A binder for this site must cover exposed hydrophobic side chains while accommodating the positively charged arginines around them. The site lies mostly on helices of the target, a ribosomal protein eL8/eL30/eS12/Gadd45 domain-containing protein from a Clostridiaceae bacterium.

Target sequence, possibly a single domain: MNRQTRTISKTPMPGADPLAVYRLLGLARRAGRVISGTEAVHKAIRQHQARLVILAEDAAERTIRQVQQAAENSHVPVAVFGDKQQIGHWTGTMNRAVIAVVDTHFALRLQELAGQVAAVRQEA

Starting minibinder, 73 residues: MSRRERKRAFSPLLEYYGFDPGSAFSFIENILRSPDGERYIRVFLREARRILPPDEYREFERALRALYREVRR

The two are predicted to dock like this:
């Protein structure tokens, strides 16, 4: 189970730090660039607004398959990262299995950071 | 304010979000150029106030507002 961390200290942790991903998600949400919830994300994908989809690692397998399929059909990248509790917390909501980022600059950086975290965990 | 000075002013905050110094400036510049630039200013300033000591906040604010004036032209 991932621990929730709420620090406002001057502790920058670039690179493979999961906290950096959550912090940037929080910023993207406060900037109005995050859509959450499976149906809303499917809509954002179909309307070509989604630039990145983030799936919680503990999302139900059917949810993962359905969202990955929809994203692939529209050529939207998918990152599997974090857990529902942490994603919900950092985006100011309850547990969220699926979110979409609708700004290319946030999406690109989130994809890079989440990929770095995944690489460290999976020894990729 | 020079580009180098603004780059330095942005780094303390953006490193909190996992940016290297070079990518931090590009990120801010490009997002301020978007139609919602003024909203992004409010978001960035609120984050900077929460995270940075007062002197770094003032430098961040000065740099951010100067950049926004530049990209709006």
């Amino acid at each position: 189970m991932n621990r929730q961390t709420r620090t406002i200290s001057k502790t920058p942790m670039p690179g493979a730090d999961p906290l950096a991903v959550y912090r940037l998600l929080g910023l993207a949400r406060r900037a109005g660039r995050v859509i959450s919830g499976t149906e809303a994300v499917h809509k954002a994908i179909r309307q070509h607004q989604a630039r990145l989809v983030i799936l919680a690692e503990d999302a139900a397998e059917r949810t993962i398959r359905q969202v990955q399929q929809a994203a692939e059909n529209s050529h939207v990248p998918v990152a599997v990262f974090g857990d529902k509790q942490q994603i919900g917390h950092w985006t100011g909501t309850m547990n969220r299995a699926v979110i979409a980022v609708v700004d290319t600059h946030f999406a690109l950086r989130l994809q890079e950071l989440a990929g770095q975290v995944a690489a460290v965990r999976q020894e990729a | 304010m020079s580009r180098r000075e603004r780059k330095r002013a942005f780094s303390p905050l953006l490193e909190y979000y996992g940016f290297d110094p070079g990518s931090a400036f590009s990120f801010i510049e490009n997002i301020l150029r978007s139609p919602d630039g003024e909203r992004y200013i409010r978001v960035f300033l609120r984050e900077a106030r929460r995270i940075l000591p007062p002197d770094e906040y003032r430098e961040f604010e000065r740099a951010l507002r100067a950049l926004y004036r530049e990209v709006r032209r």

All structures and binding effects described here were predicted by computation rather than measured in a laboratory. Each step mutated the best binder so far, called the reference. Residues belong to the binder unless marked as the target's.

## Step 1: Arg39 and Glu56

Consider p.Arg39His/p.Glu56His. Arg39, in helix 3, hydrogen-bonded to the backbone of target Ala31 but lay near target Arg33; Glu56, in helix 4, made no lasting contact. Predicted affinity was raised, and this variant became the reference. His39 kept the bond and rested against target Ala31, while His56 stayed off the interface. Relief of charge repulsion was a plausible cause, although neither mutation was tested alone.

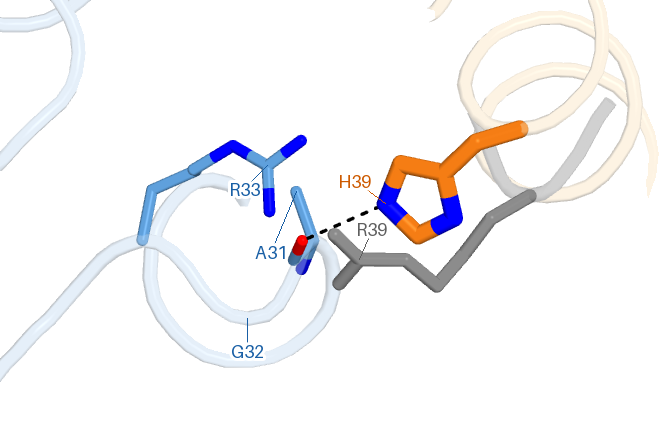
The p.Arg39His site, with the old side chain gray, the new one orange, and target Ala31, Gly32 and Arg33 blue. Here and below, any dashes link polar atoms that lie close in one sampled model; the text follows the consensus of the predictions, so the two can differ.

## Step 2: Glu15 and Phe19

The pair p.Glu15Asp/p.Phe19Ile altered a noncontacting residue in helix 1 and a loop residue lying against target Leu24 and Arg109. With it, the modelled binder held the target less firmly. Asp15 found no partner, and Ile19 retained only target Arg109, suggesting that the smaller, branched side chain could not reach the leucine.

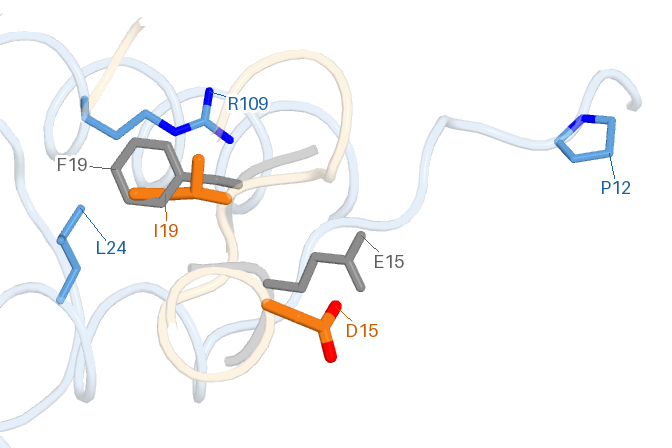
The p.Glu15Asp/p.Phe19Ile sites, with target Pro12, Leu24 and Arg109.

## Step 3: Tyr17 and Phe27

In p.Tyr17Met/p.Phe27Tyr, two rings were changed. Tyr17, in helix 1, touched target Arg23, Leu24 and Leu27; Phe27, in helix 2, touched target His105 and Phe106. Computed affinity decreased sharply, and the binder could not be placed reliably. Removing one ring or adding a hydroxyl to the other may have disrupted packing.

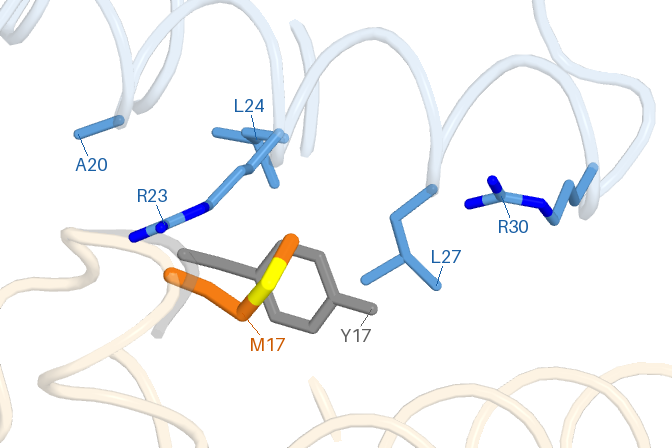
The p.Tyr17Met site, with target Ala20, Arg23, Leu24, Leu27 and Arg30.

## Step 4: Ile31 and Arg46

Consider p.Ile31Leu/p.Arg46Ile. Ile31, in helix 2, met target His105 and Phe106, whereas Arg46, in helix 3, only grazed target Arg30. Predicted affinity was neither appreciably raised nor lowered, so the reference stood. Leu31 kept both partners, Ile46 had none, and Asn30 settled against target His105. Leucine apparently supplied equivalent hydrophobic bulk.

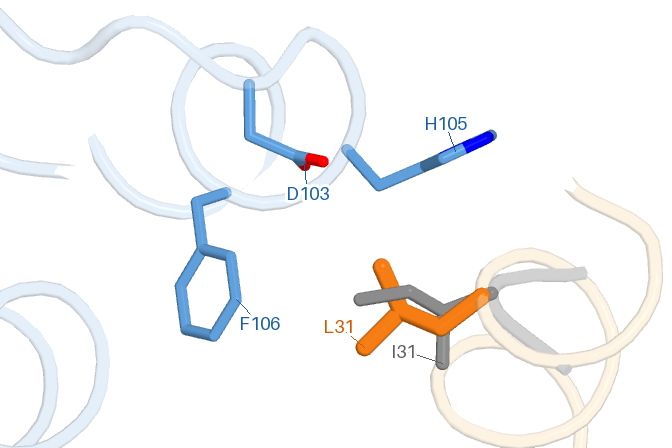
The p.Ile31Leu site, with target Asp103, His105 and Phe106.

## Step 5: Tyr16 and Tyr40

Next came p.Tyr16Ala/p.Tyr40Phe. Tyr16, in helix 1, lay against target Arg23 and hydrogen-bonded to it through backbone and side chain; Tyr40, in helix 3, hydrogen-bonded to target Arg33 and Asp103. The variant was predicted to hold the target less firmly. Ala16 kept only the backbone bond, and Phe40 traded its bonds for packing against target Ala31, Arg33 and Phe106. Either loss could have been responsible.

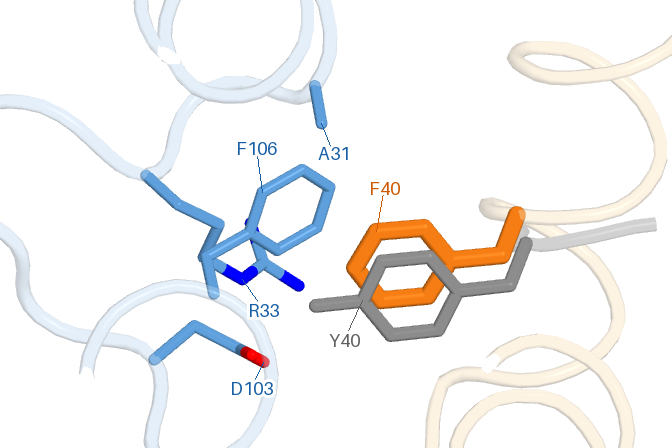
The p.Tyr40Phe site, with target Ala31, Arg33, Asp103 and Phe106.

## Step 6: Gly18 and Phe44

The mutations p.Gly18Gln/p.Phe44Tyr replaced a loop glycine, whose backbone hydrogen-bonded to target Arg109, and a helix 3 ring that brushed target Leu27. As a result, predicted affinity decreased greatly, and no dependable binding geometry emerged. The loop may have needed glycine's small size or unusual backbone angles, though the added hydroxyl could also have interfered.

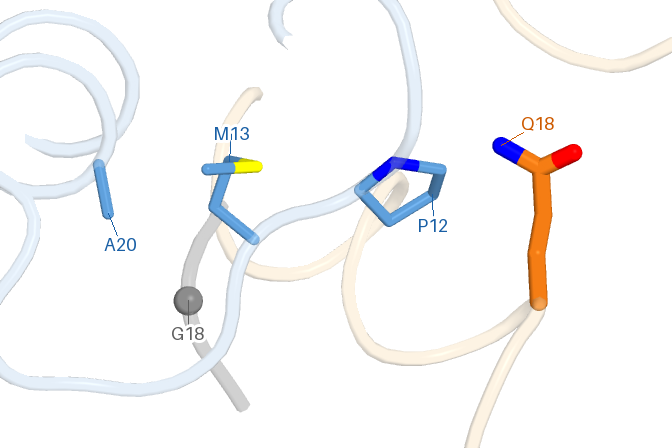
The p.Gly18Gln site, with the variant laid onto the reference pose near target Pro12, Met13 and Ala20.

## Step 7: Gly18 and Glu47

Consider p.Gly18Ile/p.Glu47Tyr. Gly18 bonded to target Arg109, while Glu47, in helix 3, lay against target Leu27 and Arg30 and formed a salt bridge with the latter. Relative to the reference, computed affinity was greatly lowered, and the binder's placement was uncertain. This again fitted a need for glycine, but removal of the salt-bridging carboxylate was also a credible cause.

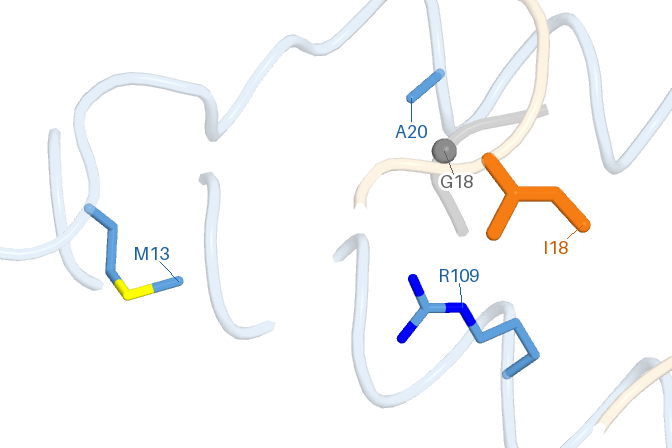
The p.Gly18Ile site, with target Met13, Ala20 and Arg109.

## Step 8: Asp20

The single mutation p.Asp20Tyr changed a loop residue in marginal contact with target Arg109. With it, the modelled binder held the target less firmly. Tyr20 leaned on target Pro14 instead, which perhaps failed to compensate for losing a negative charge near the arginine.

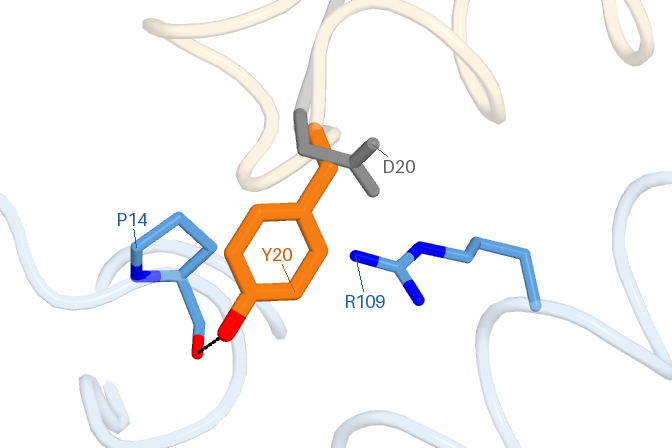
The p.Asp20Tyr site, with target Pro14 and Arg109.

## Step 9: Ile51

In helix 3, p.Ile51Leu replaced a residue with no persistent target contact. As a result, predicted affinity increased, and the variant became the new reference. Leu51 also stayed off the target, so contacts did not explain the gain. Leucine's greater preference for helices may have contributed.

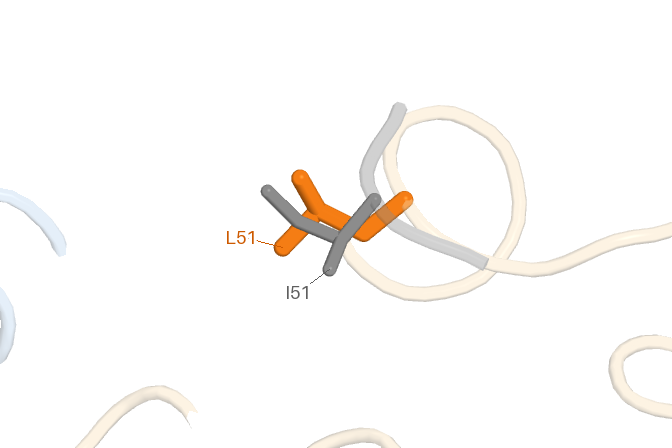
The p.Ile51Leu site, with no target residue close enough to draw.

## Step 10: Tyr40 and Arg50

Consider p.Tyr40Phe/p.Arg50Glu, both in helix 3. Tyr40 hydrogen-bonded to target Arg33 and Asp103, and Arg50 sat near the like charge of target Arg30. Predicted affinity was essentially unchanged, and the reference was retained. Phe40 nestled against target Ala31, Arg33 and Phe106, Glu50 found no partner, and Tyr17 lost a hydrogen bond it had been making to target Arg30. New packing and reduced repulsion may have offset the missing bonds.

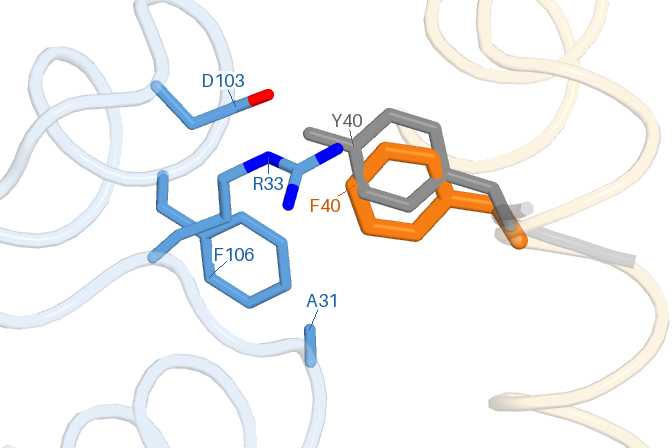
The p.Tyr40Phe site, with target Ala31, Arg33, Asp103 and Phe106.

## Step 11: Ile31 and His39

The pair p.Ile31Thr/p.His39Ala changed the residues that respectively touched target His105 and Phe106 and bonded to the backbone of target Ala31. With it, the binder was expected to hold the target less firmly. Thr31 kept only target His105, Ala39 lost the bond and merely skimmed target Arg33, and Tyr40 lost its bond to that arginine. The cost could have come from either mutation.

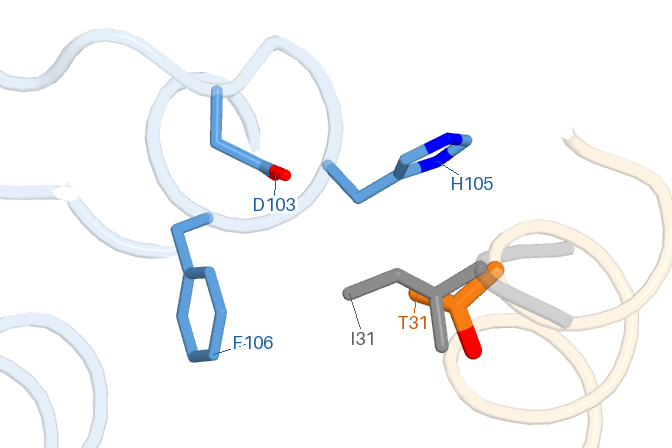
The p.Ile31Thr site, with target Asp103, His105 and Phe106.

## Step 12: Tyr17

The mutation p.Tyr17Trp enlarged a side chain that contacted target Arg23, Leu24 and Leu27 and hydrogen-bonded to target Arg30. Computed affinity decreased. Trp17 lost both the bond and target Leu24, although His39 and Tyr40 gained packing elsewhere. The site apparently suited tyrosine's shape and hydroxyl better than a larger ring system.

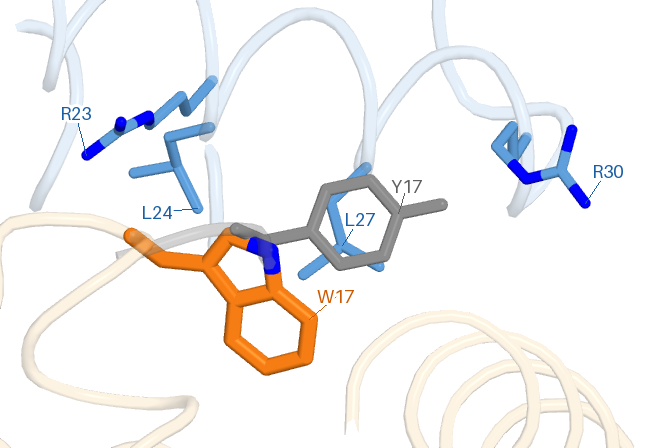
The p.Tyr17Trp site, with target Arg23, Leu24, Leu27 and Arg30.

## Step 13: Phe19 and Phe27

Consider p.Phe19Met/p.Phe27Ile. Phe19 covered target Leu24 and Arg109, and Phe27 covered target His105 and Phe106. Predicted affinity was lowered substantially. Met19 scarcely reached its partners and Ile27 had none, while Asn30 lost a backbone hydrogen bond to target His105 and Ile31 parted from target Phe106. The replacements probably lacked the rings' broad packing surfaces, though their separate effects were unresolved.

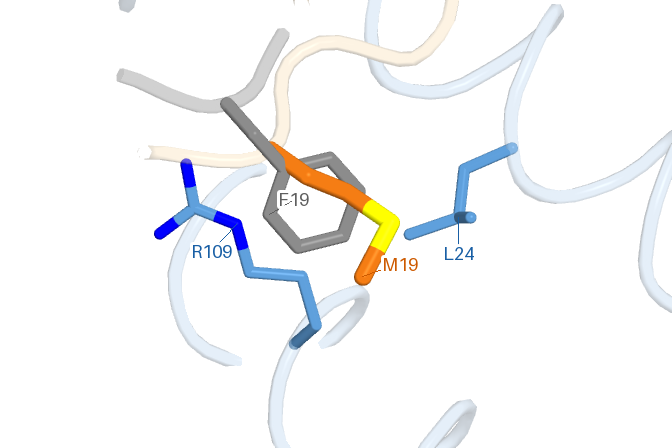
The p.Phe19Met site, with target Leu24 and Arg109.

## Step 14: Glu29

In helix 2, p.Glu29Arg reversed the charge of a noncontacting residue. With it, the modelled binder held the target about as firmly, and the reference stood. Arg29 likewise made no lasting contact, which probably explained the tolerance.

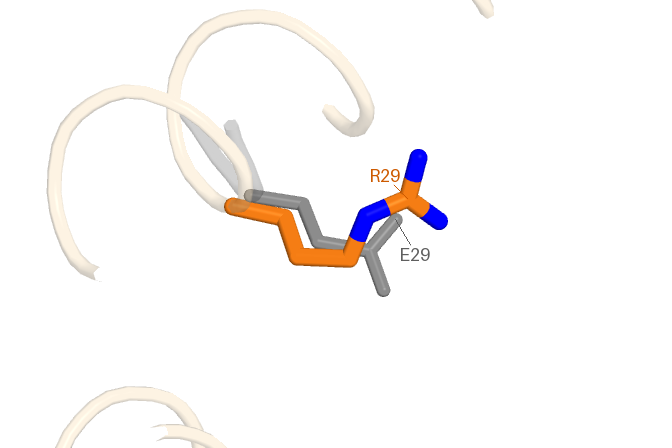
The p.Glu29Arg site, with no target residue close enough to draw.

## Step 15: Tyr16 and Pro21

Next came p.Tyr16Arg/p.Pro21Gly. Tyr16 lay along target Arg23 and bonded to it through the backbone; Pro21, in helix 2, had no target partner. Predicted affinity roughly held, and neither mutation was kept. Arg16 still touched target Arg23 despite their like charges, and Gly21 made no contact. The backbone bond disappeared, as did the bond from Tyr17 to target Arg30. Arginine's long side chain may have preserved packing that alanine could not.

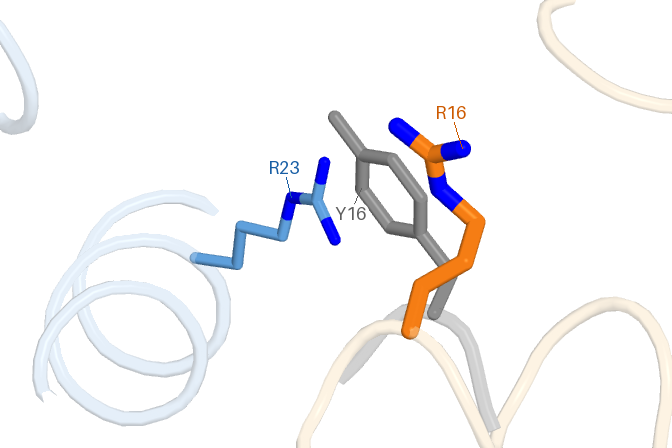
The p.Tyr16Arg site, with target Arg23.

## Step 16: Tyr17 and Val43

Consider p.Tyr17Gln/p.Val43Ile. Tyr17 engaged target Arg23, Leu24, Leu27 and Arg30, while Val43, in helix 3, touched target Ala31. Relative to the reference, computed affinity was greatly lowered. Ile43 maintained its contact, but Gln17 made only glancing ones. Loss of the ring was the likelier cause, although it was not isolated.

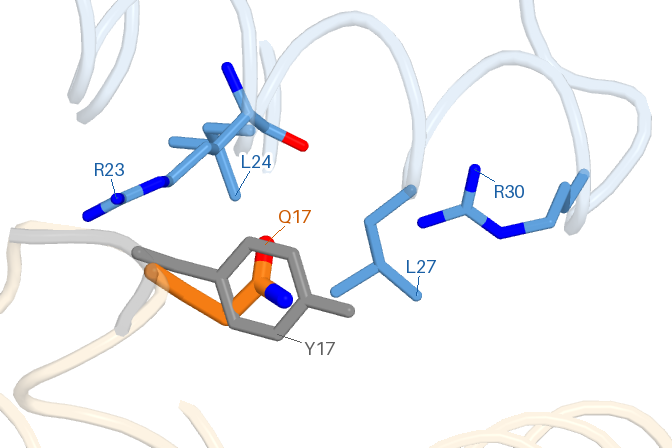
The p.Tyr17Gln site, with target Arg23, Leu24, Leu27 and Arg30.

## Step 17: Ile31

The mutation p.Ile31Gln put an amide where isoleucine had met target His105 and Phe106. The variant was predicted to hold the target about as firmly and was not adopted. Gln31 kept target His105 and exchanged target Phe106 for a hydrogen bond to target Asp103. Tyr40 picked up target Phe106, and Asn30 switched from bonding with target His105 to resting against it. These gains, absent with Thr31, plausibly balanced the losses.

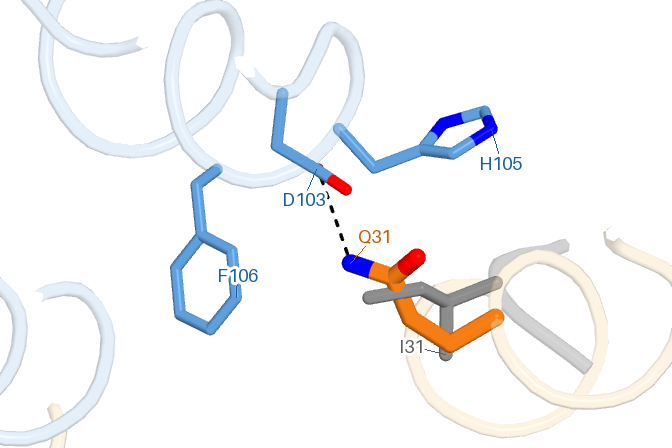
The p.Ile31Gln site, with target Asp103, His105 and Phe106.

## Step 18: Arg50

On its own, p.Arg50Glu reversed the positive charge beside target Arg30. Predicted affinity approximately held, leaving the reference in place. Glu50 formed no salt bridge, and Tyr17 lost its bond to target Arg30, perhaps cancelling any relief of repulsion. Comparison with step 10 suggested that p.Tyr40Phe was also nearly neutral, making p.Tyr16Ala the likelier source of the loss in step 5.

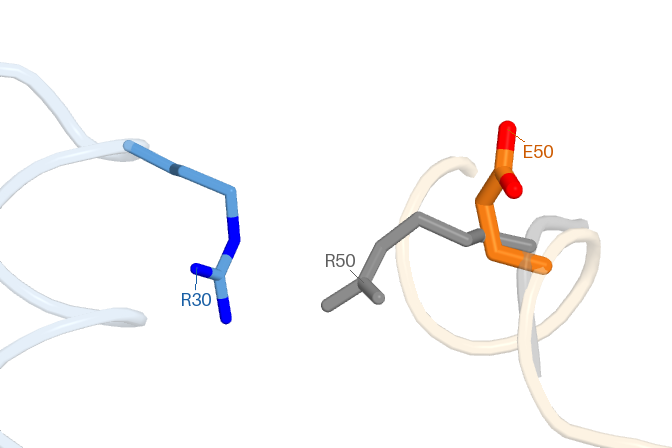
The p.Arg50Glu site, with target Arg30.

## The resulting design

The best design was the reference from step 9, carrying p.Arg39His/p.Ile51Leu/p.Glu56His. Its predicted binding was far better than the starting design's, and its interface was modelled with confidence.

Final sequence: MSRRERKRAFSPLLEYYGFDPGSAFSFIENILRSPDGEHYIRVFLREARRLLPPDHYREFERALRALYREVRR

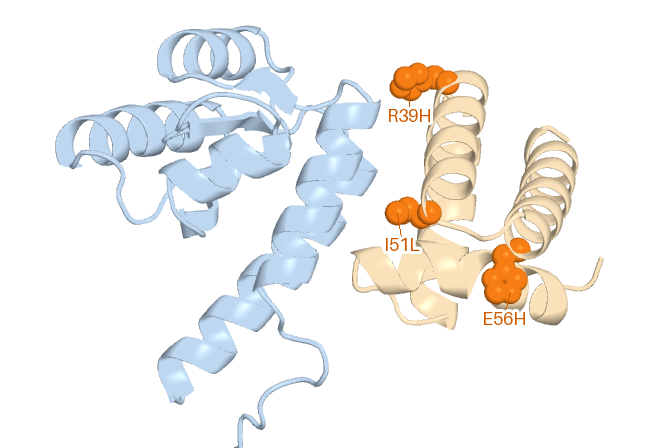
The final complex, with the target pale blue, the binder pale orange, and the side chains changed by p.Arg39His/p.Ile51Leu/p.Glu56His as orange spheres.

The predictions favored aromatic rings over the target's hydrophobic surface: Tyr17 on target Leu24 and Leu27, Phe19 on target Leu24 and Arg109, and Phe27 on target His105 and Phe106. They also favored Gly18 and Asp20 in the loop near target Arg109. Of these positions, only 17 and 20 were tested singly.

Around this core, the predictions accepted a large side chain at position 16, isoleucine, leucine or glutamine at 31, and tyrosine or phenylalanine at 40. The best design paired Asp36 with target Arg33 and Glu47 with target Arg30 in salt bridges, but another acid at 50 added nothing. The gains came from His39 together with His56, and from Leu51 outside the interface.

The predictions argued against enlarging or removing the ring at 17 and against tyrosine at 20. Less conclusively, because the mutations came in pairs, they disfavored nonaromatic residues at 19 and 27, bulk at 18, and small side chains at 16, 31 and 39.